# Designing a minibinder for a psyllid carboxypeptidase

The target is cytosolic carboxypeptidase 1-like from Diaphorina citri, possibly one domain of it: GLIEFCTRVLKKTPYFYCDFHGHSLKKNIFLYGCSSQESWLSSDKCRVENQVEFRMLSRLLEQCALSFDPKSSHYKIERSKESTARITIWREYGVVRSYTMES

The starting binder has 64 residues: MSEEERELREFMESLQEIARRHDVEIHLAFNPDGNSVSALFSPEDPPAEPLKLLDVFRELLRRQ

Backbone model:
């Protein structure tokens, strides 16, 4: 898929991933990110984690998007969401800035 | 094609054009379930380039 193409053909580690669930940013945007400290899996919590890097997009949205809802947003890694691209890309490819944007 | 699919395609095209204008390498895929676009950003240079990515999102938001 997309991530395999970038790593195998382009020989680059991705910097940022976002899955846009919706086609408009006009209203009710919220964001799921990834924090090792908010993971259901205890082994993730042993990771050293920069507390600024994974917050990049949410900080921008807080400053720039009237439609952004921080109360609906979180950085949890939930067991029920383990098959999502956001979490797979974060854990398996080391992409700190991995998001799902809902709108 | 449904209205939702057309709007999603237009969103994808806008994101690609904005990224191009800001010299941000972007790879997009329309997800087969029909309701989302996956975007992968691979900057040419090291960490100094996150500012360009933020500019992409600022412009995307401004156009909405």
């Amino acid at each position: 898929g997309l991530i395999e193409f970038c790593t195998r053909v382009l020989k680059k580690t991705p910097y940022f991933y976002c899955d846009f669930h919706g086609h408009s940013l006009k209203k009710n945007i919220f964001l799921y990110g990834c924090s090792s400290q908010e993971s259901w899996l205890s082994s993730d919590k042993c990771r050293v984690e920069n507390q600024v890097e994974f917050r990049m997009l949410s900080r921008l949205l807080e400053q720039c998007a009237l439609s952004f809802d921080p109360k609906s947003s979180h950085y949890k890694i939930e067991r029920s969401k383990e098959s999502t691209a956001r979490i797979t890309i974060w854990r398996e490819y080391g992409v700190v800035r991995s998001y799902t944007m809902e709108s | 094609m449904s209205e939702e699919e057309r709007e999603l395609r237009e969103f994808m095209e806008s994101l690609q054009e904005i990224a191009r204008r800001h010299d941000v390498e972007i790879h997009l895929a329309f997800n087969p379930d029909g309701n989302s676009v996956s975007a992968l950003f691979s900057p040419e240079d090291p960490p100094a380039e996150p500012l360009k990515l933020l500019d992409v999102f600022r412009e995307l938001l401004r156009r909405q």

The site centers on a target strand running from Tyr15 to His21. The binder's second strand pairs with it through backbone hydrogen bonds. The binder's first helix lies against target Phe20 and the loop carrying His23 and Leu25, while its second helix meets the target helix spanning Met56 to Cys64.

All structures and binding outcomes here come from computer models, with nothing measured. Each design adds replacements to the working design, the best one so far, and is compared with it. Residues belong to the binder unless marked as the target's.

## The helices and the central strand

What does Leu54Lys do in the second helix, where leucine rests against target Met56 and Leu60?

Result: The design is a much poorer predicted binder, with no reliable placement on the target. Lysine probably brings a charge onto a greasy surface that cannot compensate for it.

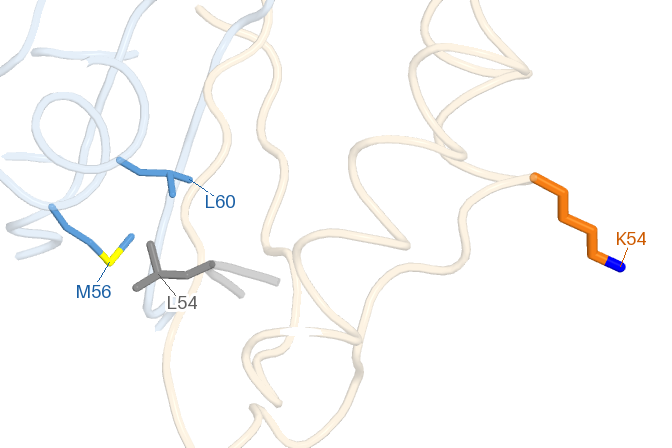
Leu54Lys overlaid on the earlier pose, with the old side chain gray, the new one orange, and target Met56 and Leu60 blue. Throughout, dashed lines are the polar contacts of just the one model drawn; some don't hold up in repeat predictions, and the text doesn't count them.

How does Glu4Lys/Asn31Gln fare? Glu4, in the first helix, grazes target His23, and loop residue Asn31 hydrogen-bonds to target Asp19.

Result: The modelled interaction gets far weaker, and no clear binding arrangement emerges. The longer glutamine may misplace the hydrogen bond, although the charge reversal could also contribute.

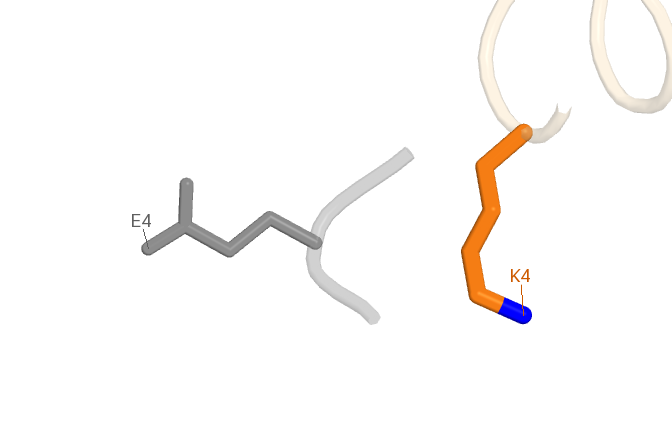
Glu4Lys overlaid on the earlier pose, with no target residue near enough to draw.

What about Phe11Ile/Leu53Gln, one replacement in each helix? Phe11 touches target Phe20, His23 and Leu25, while Leu53 meets target Tyr15, Phe16 and Met56.

Result: This is a far poorer predicted binder that finds no convincing position. Shrinking one hydrophobic side chain and making another polar plausibly loosens both helices' grip.

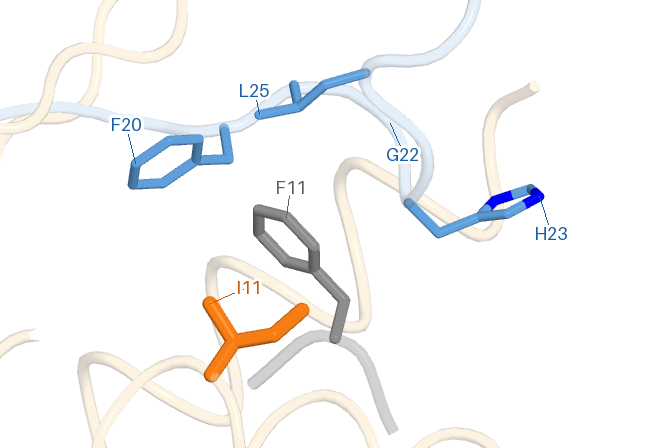
Phe11Ile on the earlier pose, beside target Phe20, His23 and Leu25.

What follows from Glu7Ala/Leu40Tyr? Glu7, in the first helix, hydrogen-bonds to target His23. Leu40, on the second strand, nestles among target Leu2, Ile3, Cys6, Pro14 and Tyr17.

Result: The modelled interaction becomes much weaker, leaving the placement uncertain. Alanine cannot make Glu7's hydrogen bond, which may matter, but its effect cannot be separated from tyrosine's.

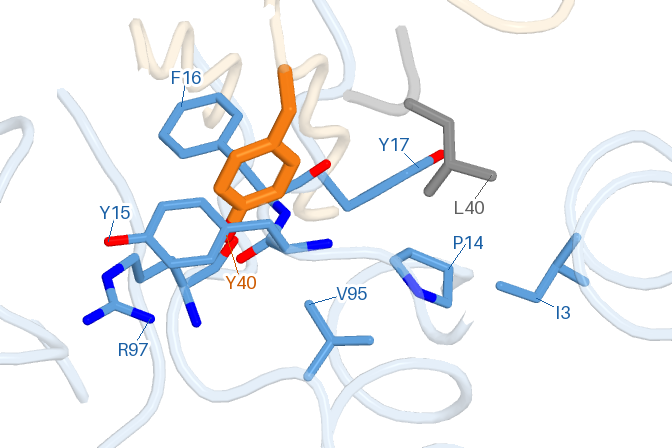
Leu40Tyr on the earlier pose, near target Ile3, Pro14 and Tyr17.

How does Leu40Met alone behave in that same pocket?

Result: Predicted binding is about unchanged, so the working design keeps leucine. Methionine touches the same target residues, suggesting that the pocket accepts more than one hydrophobic shape.

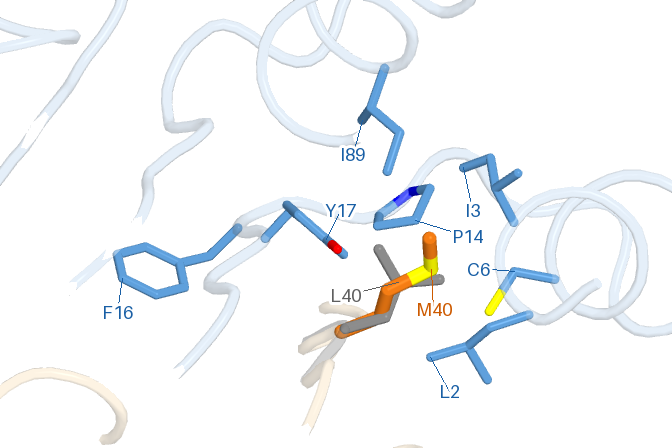
Leu40Met among target Leu2, Ile3, Cys6, Pro14 and Tyr17.

What happens with Glu4Ala/Val37Gln? Glu4 only brushes target His23, while Val37, on the second strand, shares a backbone hydrogen bond with target Phe20.

Result: A much poorer predicted binder emerges, without a dependable pose. Valine's branched side chain favors strands, so glutamine may unsettle the pairing, though neither replacement is tested alone.

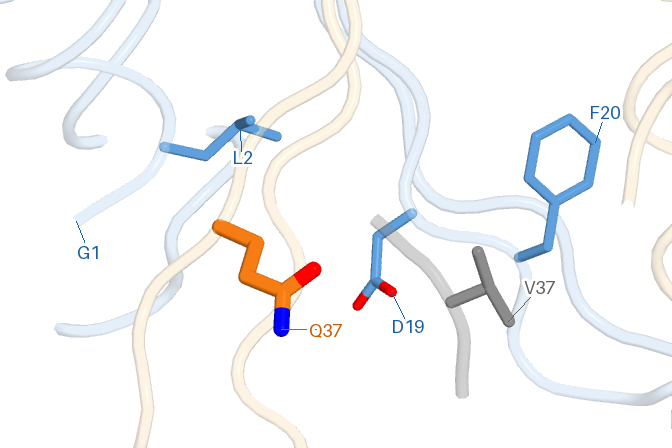
Val37Gln on the earlier pose, near target Leu2, Asp19 and Phe20.

## Around target Phe20 and its neighboring loop

What is the effect of Leu8Glu/Ser36Asn? Leu8, in the first helix, leans on target His23. Loop residue Ser36 touches target His21 and hydrogen-bonds to target Asp19.

Result: The modelled interaction gets weaker. Glu8 adds a hydrogen bond to target His23 and Asn36 keeps serine's contacts, but Asn31 and Asn35 lose their bonds to target Asp19 and Gly22, respectively. One new bond may not repay a disturbed loop.

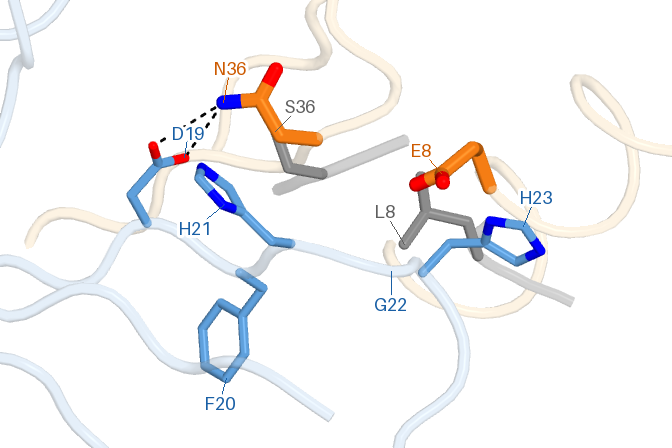
Leu8Glu/Ser36Asn along the target stretch from Asp19 to His23.

Where does Ala39Glu/Phe57Val lead? Ala39 pairs with the backbone of target Cys18 and touches target Phe20. Phe57 reaches from the second helix to target Phe16, Phe20, Leu57 and Leu60.

Result: The design is a far poorer predicted binder with no trustworthy placement. Adding a charge to this hydrophobic cluster while removing a large ring probably spoils its packing.

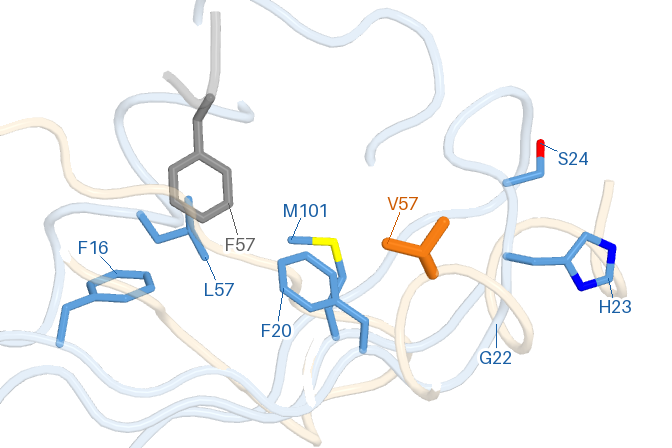
Phe57Val on the earlier pose, facing target Phe16, Phe20 and Leu57.

What does Gln64Arg do at the binder's tip, where glutamine touches target Leu25 and hydrogen-bonds to its backbone?

Result: The modelled interaction holds roughly steady, and Gln64 stays. Arginine lies against target Ser24 and Leu25 without the hydrogen bond, which suggests that bond is dispensable.

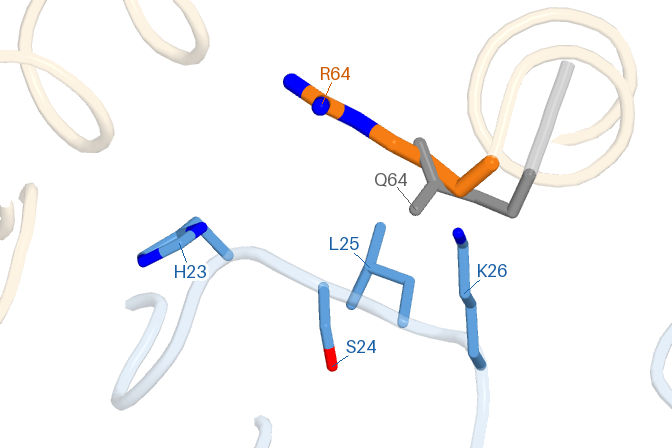
Gln64Arg beside target His23, Ser24, Leu25 and Lys26.

## The binder's strands and second helix

What comes of Leu28Ala in the first strand, where leucine scarcely reaches target Leu2?

Result: This is a better predicted binder, and it becomes the working design. Ala28 makes no consistent target contact, and Ala39 stops touching target Phe20. The contacts do not explain the gain.

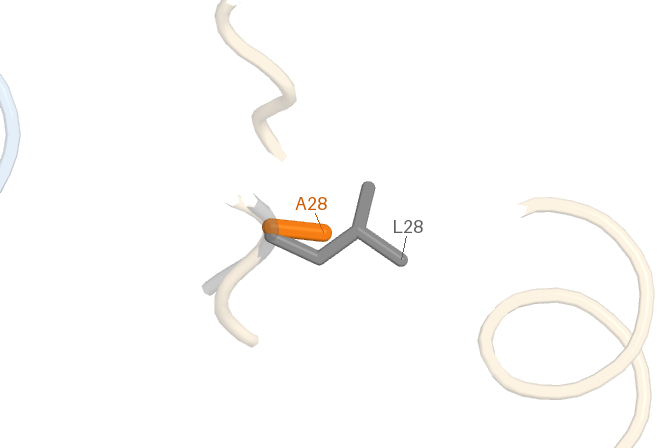
Leu28Ala, with no target residue close enough to show.

How does Ser38Gly/Leu40Tyr affect the second strand? Ser38 hydrogen-bonds to target Tyr17, and Leu40 now touches target Leu2, Cys6, Pro14 and Tyr17.

Result: The modelled interaction weakens. Tyr40 keeps those neighbors, but Gly38 makes only glancing contact, and the binder shifts, parting Glu7 and Phe11 from target His23. Glycine's flexibility and missing hydroxyl are plausible causes, though not isolated here.

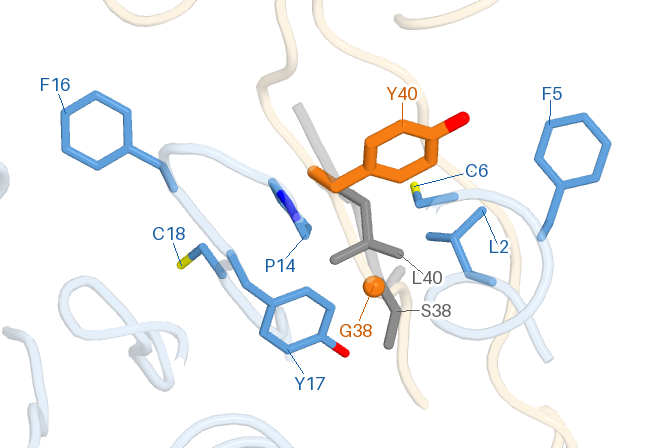
Ser38Gly/Leu40Tyr near target Leu2, Cys6, Pro14 and Tyr17.

What about Leu53Arg/Leu61Gln in the second helix? Leu53 contacts target Tyr15, Phe16 and Met56, and Leu61 contacts target Leu25, Leu61 and Ala65.

Result: Predicted binding is much weaker, and the complex has no well-defined arrangement. As with Leu53Gln earlier, polar side chains seem ill suited to this hydrophobic face, although both designs carry a second replacement.

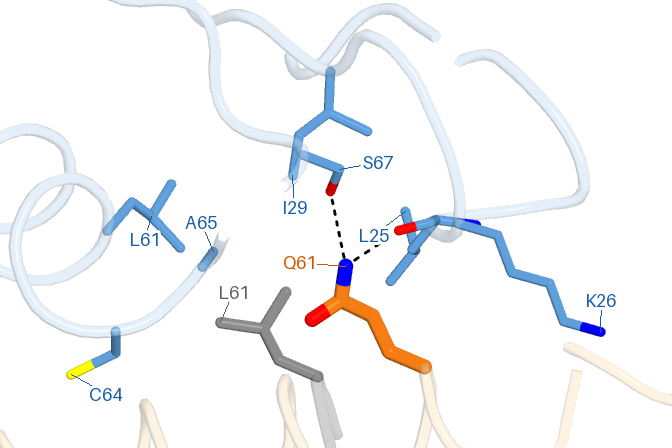
Leu61Gln on the earlier pose, near target Leu25, Leu61 and Ala65.

How does the same helix take Leu54Val/Arg58Val? Both original residues touch target Leu60, and Arg58 also reaches target Cys64.

Result: The design is a poorer predicted binder. Val54 still meets target Leu60, but Val58 retains only target Cys64, and Leu53 loses target Met56. Valine's short reach and low preference for helices may both count.

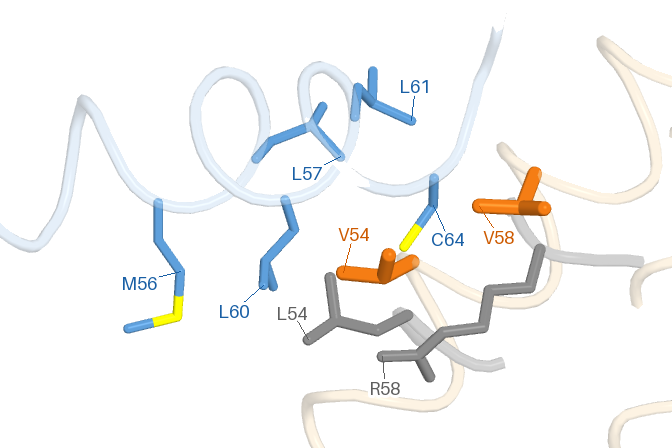
Leu54Val/Arg58Val opposite target Met56, Leu60 and Cys64.

## Beside the target loop from Lys12 to Pro14

What happens with Leu40Tyr/Pro43Ala? Leu40 sits in its pocket by target Pro14 and Tyr17, while Pro43, just past the strand, touches target Lys12.

Result: The modelled interaction gets stronger, and both replacements join Ala28 in the working design. Tyr40 contacts target Leu2, Ile3 and Tyr17. Ala43 touches target Tyr15 and forms a backbone hydrogen bond with target Thr13. Removing proline frees a backbone NH and relaxes the chain, which may help, since both earlier Tyr40 designs keep Pro43. Neither replacement can take sole credit.

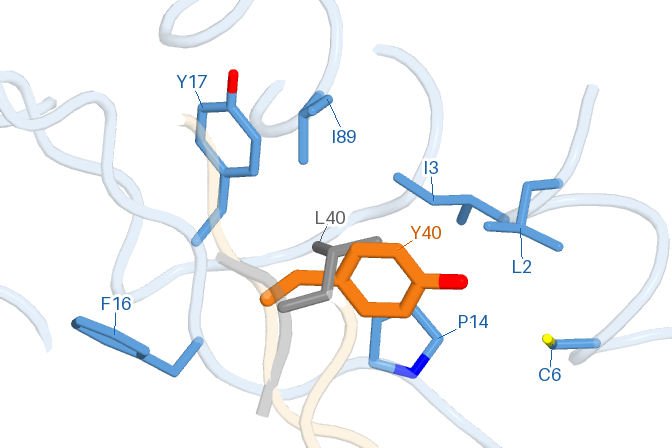
Leu40Tyr among target Leu2, Ile3, Pro14, Tyr17 and Ile89.

What does Phe11Leu/Ala43Pro change? Phe11 lies against target Phe20, His23 and Leu25, and Ala43 engages target Thr13 and Tyr15.

Result: This is a much poorer predicted binder. Leu11 loses target His23, Pro43 lacks the bond to target Thr13, and nearby contacts with target Lys12 disappear. Both designs lacking Phe11 fare badly, hinting that its ring matters, but restoring proline may share the blame.

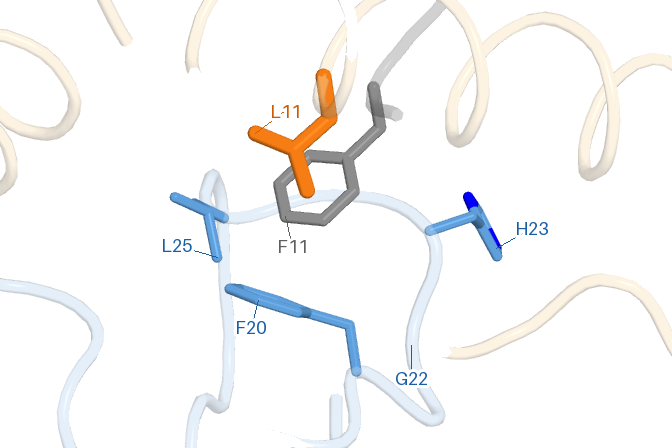
Phe11Leu beside target Phe20, His23 and Leu25.

How does Ser42Phe/Glu49Met fare? Ser42, ending the second strand, touches target Lys12, and Glu49, in the second helix, touches target Tyr15.

Result: The design is a better predicted binder, and both replacements are kept. Phe42 spreads across target Cys6, Lys12, Thr13 and Pro14, Met49 stays on target Tyr15, and Tyr40 gains target Ile89. Broader nonpolar packing probably explains the pair's effect. Ala43's backbone bond disappears, so it seems not to be essential.

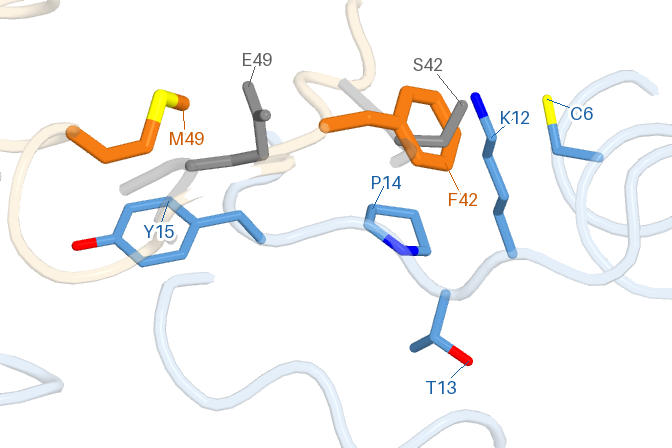
Ser42Phe/Glu49Met with target Cys6, Lys12, Thr13, Pro14 and Tyr15.

## The whole interface

The best design carries Leu28Ala/Leu40Tyr/Ser42Phe/Pro43Ala/Glu49Met. It is a far better predicted binder than the start, with a confidently modelled interface.

Its sequence is: MSEEERELREFMESLQEIARRHDVEIHAAFNPDGNSVSAYFFAEDPPAMPLKLLDVFRELLRRQ

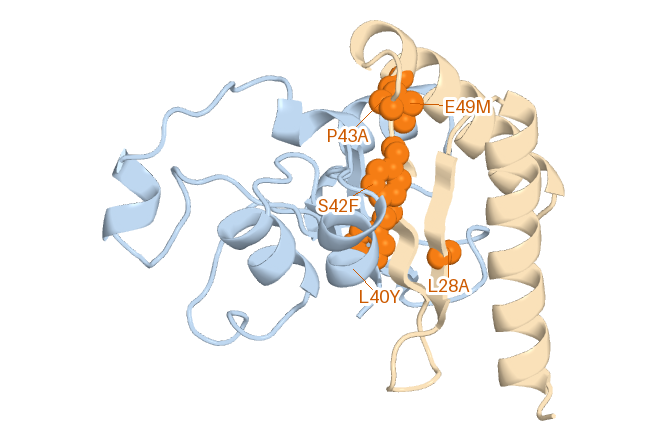
The final complex, with the target pale blue, the binder pale orange and the replaced side chains as orange spheres.

The predictions favor a binder strand paired with target Tyr15 to Phe20, with strand-forming Val37, hydrogen-bonding Ser38 and small Ala39. Around it they favor aromatic Phe11 and Phe57 against target Phe20, and leucines at 53, 54 and 61 along the target helix. Polar Glu7 and Asn31 supply hydrogen bonds to target His23 and Asp19. Much of this is inferred from paired replacements.

Predicted gains come from alanine at 28, for unclear reasons, and from the region around target Pro14 and Tyr15: Tyr40 together with Ala43, then hydrophobic Phe42 together with Met49. Position 40 accommodates several large, mostly nonpolar side chains, though tyrosine's showing depends on the accompanying replacements. The models argue against charged or polar groups in the hydrophobic patches, smaller substitutes for the central phenylalanines, glycine in the pairing strand and valines on the second helix's contact face.